Nanobody edits against a Pseudomonas DUF1311 protein

The target was a DUF1311 domain-containing protein from the Pseudomonas aeruginosa group.

Target sequence: MRRLFGLLFLCATANAAEPTFIQKLDGLAAQCAVDGSRKYTEAELALRDHGESSKQYKAALGDAYTAASSCVQVSLPKGRDALRSEALKSPNLKERLADAYAAWVGYMDWLKTPHSWADDGAQKSAYETARNRLQAEIDIQ

Starting nanobody, numbered sequentially along its chain: DVQLQESGGGLVQAGGSLRLSCAASGSILSFAMVGWWRQAPGKEREFVARIFSDGFTQLADSVKGRFTISIDSAENTLALQMNRLKPEDTAVYYCFAFRLGLYWGQGTQVTVSS

Here is the predicted structure of the unmutated complex.
Amino acid sequence: MRRLFGLLFLCATANAAEPTFIQKLDGLAAQCAVDGSRKYTEAELALRDHGESSKQYKAALGDAYTAASSCVQVSLPKGRDALRSEALKSPNLKERLADAYAAWVGYMDWLKTPHSWADDGAQKSAYETARNRLQAEIDIQ
Amino acid sequence: DVQLQESGGGLVQAGGSLRLSCAASGSILSFAMVGWWRQAPGKEREFVARIFSDGFTQLADSVKGRFTISIDSAENTLALQMNRLKPEDTAVYYCFAFRLGLYWGQGTQVTVSS
């Protein structure tokens, strides 16, 4: 007797909460922050231990930039797809959605390079402002 | 700044359960998200679970149906309930928080014996 699984994977995911647009962007940024920060810490240790001219530092710095850039490169299309999908659902928010996305792209670019998390990057502030304006527009809908 | 402290790790047999906790020095609900990452020996740190301030959760495929993430706002703690543990779940588990900046705990060891 053969078991035929007409596999009806009824994805309760149709009922599963979807992340908001802002949550999607923040989730992508958090992933790339993780990928970059550990690797850049390793490069800083190599700089201190081996010096700026060393093969160890140059290799560690290259690896760190590659890890951060790879995450950003994969994530940017996902952020754009989220923008496109959200703008179709909420045409009246299109300008604020595009502003938040553009600021997020700048913030993602900022994540590719070494920096202290205590630094107030202009790109961090721009994204925070744009996402707060978007949220205010959502709240008054 | 923000300090995160994990607890609840230990040794457990395969099929067993553990509950991890993470205490935060500031309001845990002030973050865009909080969650758990893990790192096995010789492996890269990998995502386990996260929860957003509105209660939306995401889990890695490898732990869906076995792990549950929650916030106790009264105790200002993040929890990870880990059921049906497998040897593959052996790792150091790190609490993390994100609000346009990244904060890590020091990690707690979870060891699942066969």

All structures and changes in binding described here were computed, not measured.

The first mutant, R50N+F56R in CDR2, lost to the starting design in predicted binding. Binder F56 had rested on the target loop at A17, E18 and P19, while binder R50 had only grazed target G27. The mutant could not be placed reliably, perhaps because arginine suited that loop less than a flat ring, though either edit could have been responsible. The start remained the working design.

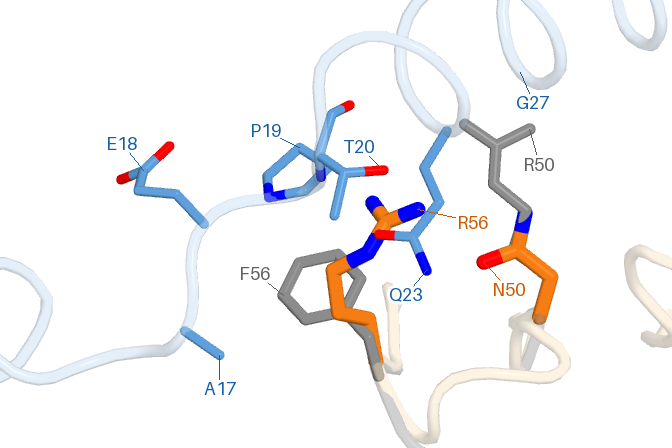
R50N+F56R overlaid on the earlier pose, with old side chains gray, new ones orange and target residues, including A17, E18, P19 and G27, blue. The close-ups each come from a single predicted structure, whose polar contacts are dashed; the text counts only contacts that most of the models share.

With L100G in CDR3, modelled association was strongly disfavored relative to the working design. The leucine had nestled against target Y107, K124, Y127 and E128, with a backbone hydrogen bond to K124. Glycine offered no side chain to bury and a more flexible backbone, which may explain why no dependable pose emerged.

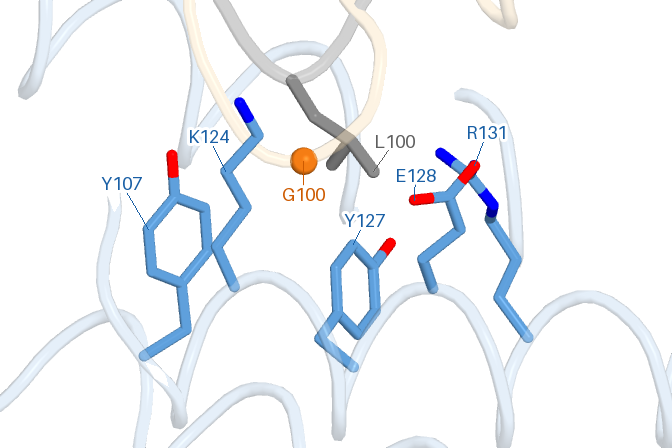
L100G beside target Y107, K124, Y127 and E128.

F52Y+F98L was predicted to make recognition of the target deteriorate sharply. F52 in CDR2 had lain against target Q23, and F98 in CDR3 against target A29 and A30. The mutant's placement was uncertain. Leucine may have covered those small helical residues less well than a ring, but its effect could not be separated from that of the added hydroxyl.

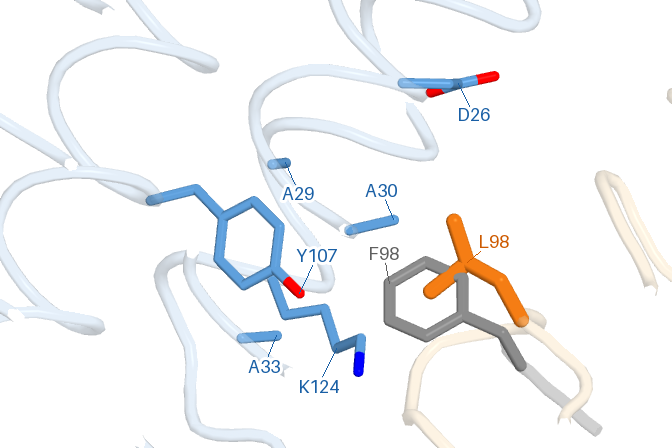
F98L beside target A29, A30 and Y107.

The L100T mutant was classed as strongly affinity-lowering in the prediction, and it found no convincing pose. Threonine, shorter, polar and branched near the backbone, probably could not reproduce leucine's fit against target Y107 and Y127.

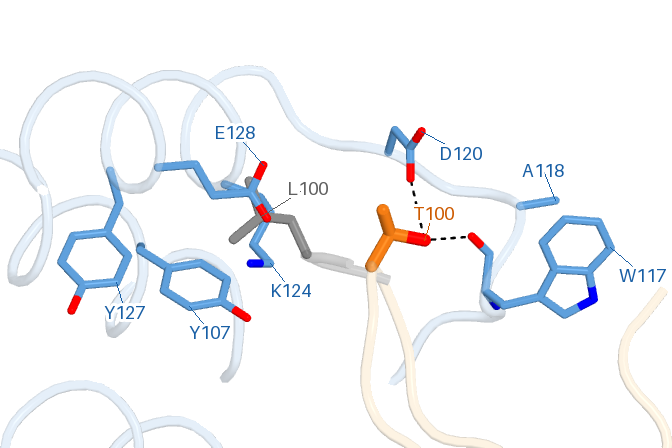
L100T beside target Y107, K124, Y127 and E128.

When the binder took on A32S in CDR1, its expected engagement was enhanced. Alanine had brushed target D26, and serine brushed both D26 and R131. A hydroxyl might suit those charged neighbors, but such faint contacts did not explain the gain. A32S entered the working design.

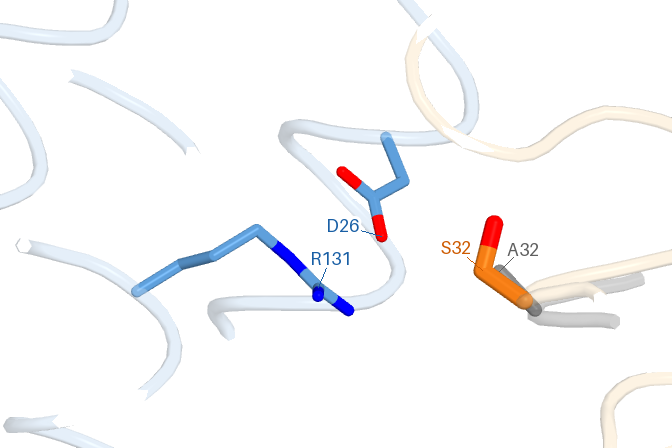
A32S beside target D26 and R131.

F52W+F98W held the advantage over the working design in predicted binding. Binder W52 reached beyond target Q23 to D26 and G27, while binder W98 kept target A29, A30 and Y107 and traded D26 for A33. Broader rings plausibly covered the helix better, although neither edit could be credited alone. Both were kept, even though binder M33 lost its packing against target D26 and A30, and binder R99 its salt bridge to target E128.

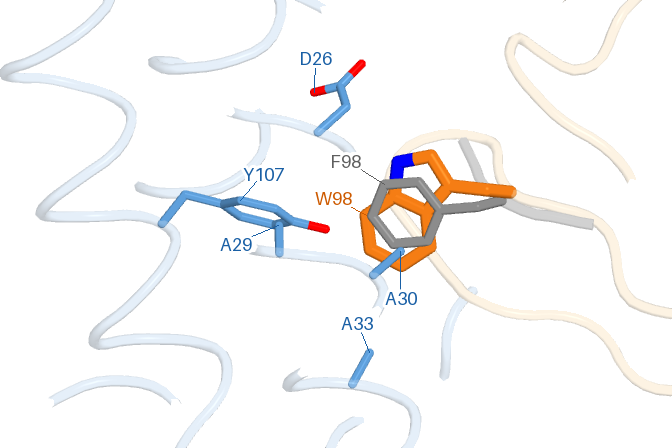
F98W beside target A29, A30, A33 and Y107.

For the binder carrying F56Y+L100G, computed association was heavily disfavored. No trustworthy pose showed how tyrosine would meet the target loop at A17 to P19. Removing the leucine from its site by target Y107 and Y127 had already been very costly alone, so the result said little about F56Y.

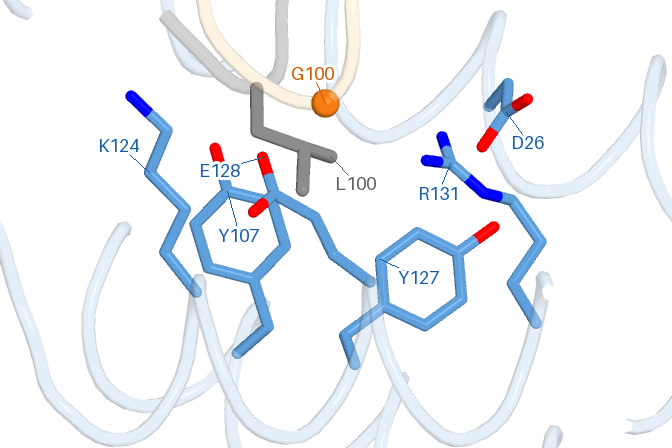
L100G with target Y107, K124, Y127 and E128.

With D54N+W98F, predicted recognition deteriorated. In CDR2, N54 kept aspartate's hydrogen bond to target Q23 and added packing there, while binder F98 exchanged target A33 for D26. Binder W52 came off target D26 and G27. New hydrogen bonds, from binder S32 to target D26 and from binder W52 to the backbone of target Q23, apparently did not compensate for the lost charge, the smaller ring or both.

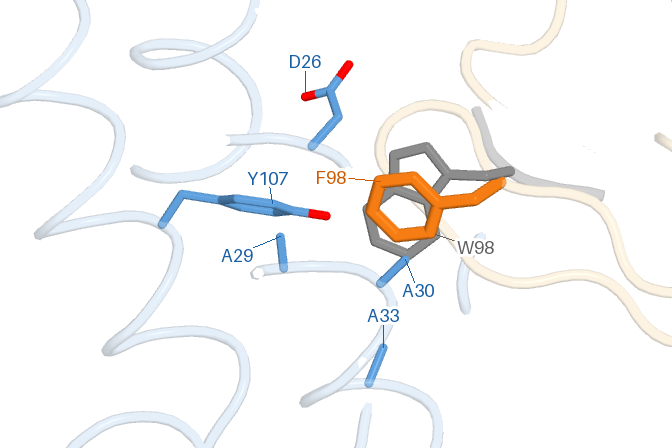
W98F beside target D26, A29, A30, A33 and Y107.

L100G alone, now in the working design with both new tryptophans, was computed to be severely affinity-lowering. The leucine had packed against target Y107, K124, Y127 and E128, with backbone hydrogen bonds to Y107 and K124. Without it the binder again lacked a credible placement, suggesting that the larger rings could not replace this anchor.

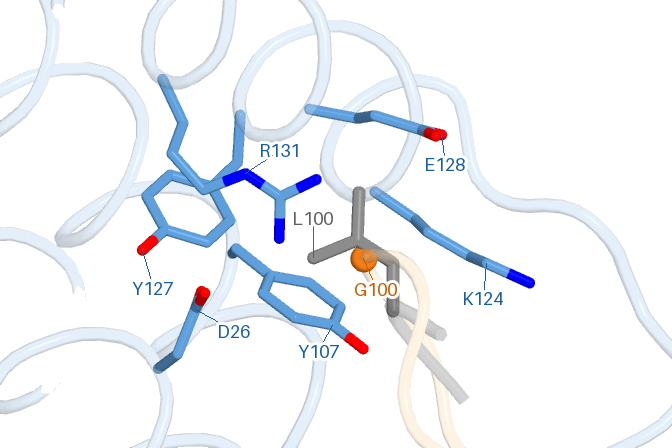
L100G among target Y107, K124, Y127, E128 and R131.

Once the binder took on S32A+D54S, its modelled engagement was greatly impaired. Binder A32 still skimmed target D26 and R131, and binder S54 still hydrogen-bonded to target Q23. Elsewhere, packing was lost between binder E44 and target R38, and between binder L100 and target Y107. Undoing the helpful A32S probably contributed, but the local contacts did not account for so large a drop.

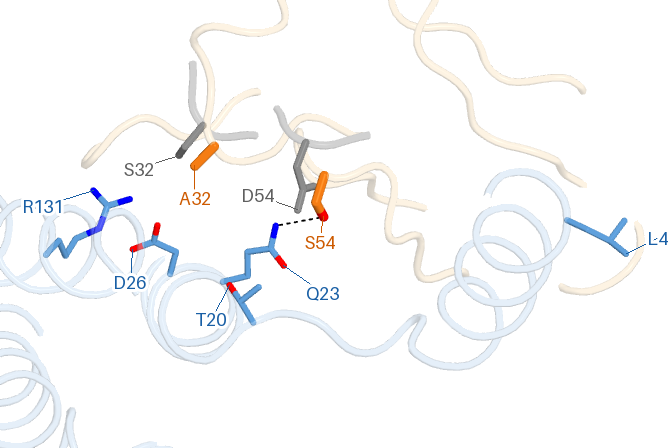
S32A+D54S beside target Q23, D26 and R131.

T57A in CDR2 tied with the working design in predicted binding. Neither threonine nor alanine made lasting contact with the target, consistent with a side chain outside the interface. The edit was not carried forward.

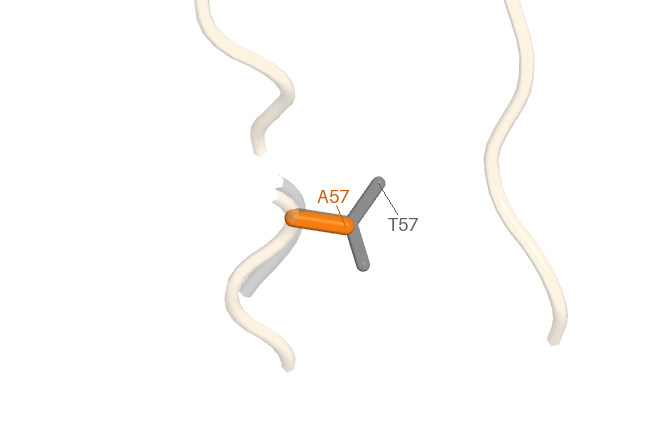
T57A, with no target residue near enough to draw.

For the binder carrying D54N alone, predicted association was disfavored. The hydrogen bond to target Q23 survived, so the contacts gave no explanation. Asparagine has nearly the shape of aspartate without its charge, and every mutant that neutralized this position had fared worse, which suggested that the charge mattered. It also meant that the earlier D54N+W98F loss could not be pinned on W98F.

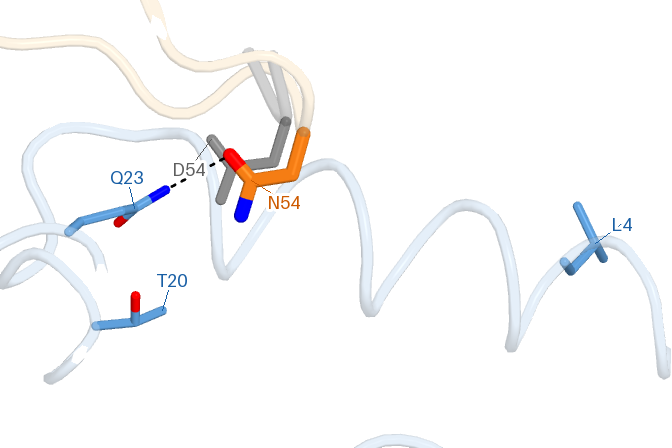
D54N beside target T20 and Q23.

F56Y+L100I was predicted to weaken recognition markedly. Binder Y56 gained a hydrogen bond to the backbone of target A17 but left E18. Binder I100 kept leucine's packing partners and added target R131, yet lost the backbone hydrogen bond to Y107. Binder E44, W98 and L102 also lost packing against target R38, A33 and W117, respectively, though other contacts formed. Isoleucine's branching near the backbone may have shifted CDR3, but neither edit was tested alone.

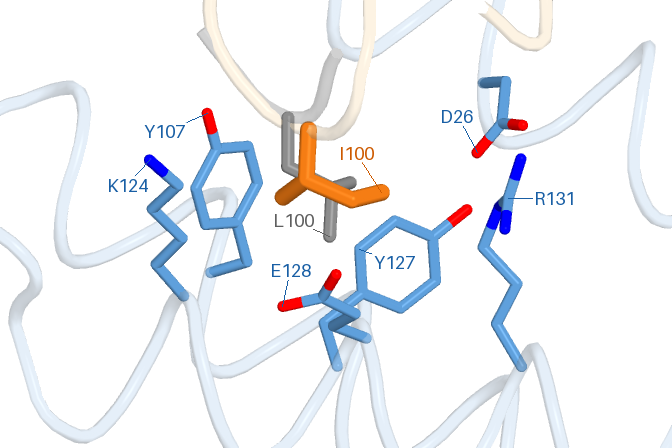
L100I beside target Y107, K124, Y127, E128 and R131.

With M33I+G101D, the binder's expected engagement was enhanced. In CDR1, I33 settled against target D26, where methionine had only grazed target A30. In CDR3, G101 had made little contact with target Y107 and W117, whereas D101 formed a salt bridge with target K124. Binder R50 also gained a hydrogen bond to the backbone of target G27, while binder W52 and W98 shed some packing. The new charge pair and the isoleucine's fit were both plausible causes, and the edits entered the working design together.

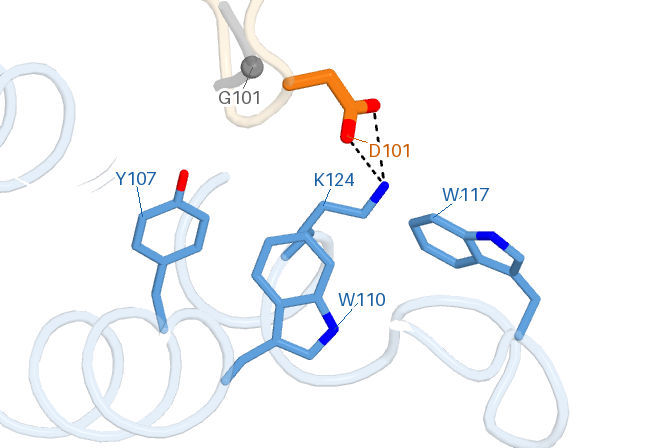
G101D beside target Y107, W117 and K124.

The W52L+W98K mutant was predicted to be strongly affinity-lowering. Binder W52 had leaned on target Q23, and binder W98 had covered target D26, A29, A30 and Y107, hydrogen-bonding to that tyrosine. No reliable complex was obtained. Putting a charged lysine over the alanines was a likely liability, although both rings were removed at once.

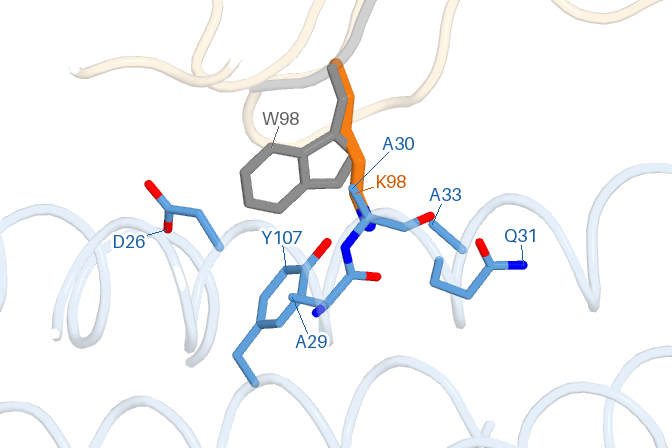
W98K overlaid on the earlier pose, beside target D26, A29, A30 and Y107.

The best design overall carried A32S+M33I+F52W+F98W+G101D. Its predicted binding was far better than that of the start, and its interface was modelled with confidence.

Final sequence: DVQLQESGGGLVQAGGSLRLSCAASGSILSFSIVGWWRQAPGKEREFVARIWSDGFTQLADSVKGRFTISIDSAENTLALQMNRLKPEDTAVYYCFAWRLDLYWGQGTQVTVSS

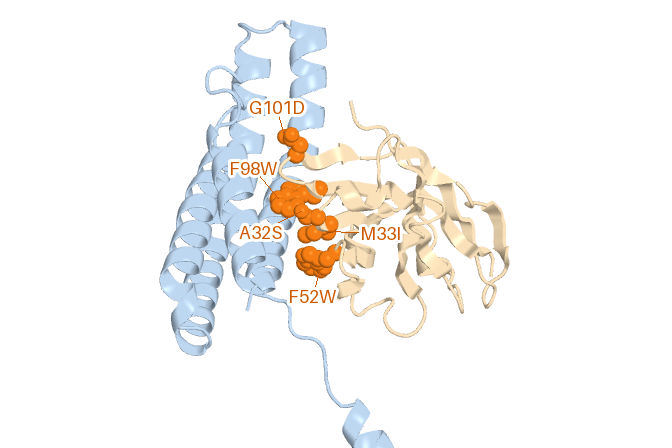
The final complex, with the target pale blue, the binder pale orange and side chains that differ from the start as orange spheres.

The predictions most consistently favored leucine at binder position 100, set against target Y107, K124, Y127 and E128. They also favored large aromatics at binder positions 52 and 98, with paired tryptophans along the target helix from Q23 to A30, and phenylalanine at 56 on the target's A17 to P19 loop. Around these, the preferred binder residues were serine at 32, aspartate at 54 facing target Q23 and, as a pair, isoleucine at 33 by target D26 and aspartate at 101 by target K124. Binder W37, L102 and W104 around target V34, and salt bridges from binder E44 and R99 to target R38 and E128, also supported the modelled interface but were never varied.

The predictions argued against glycine or threonine at binder position 100 and against removing the charge at 54. L100I, R50N, replacements for F56, tyrosine or leucine at 52, and non-aromatic residues at 98 were disfavored too, but were tested only alongside other edits.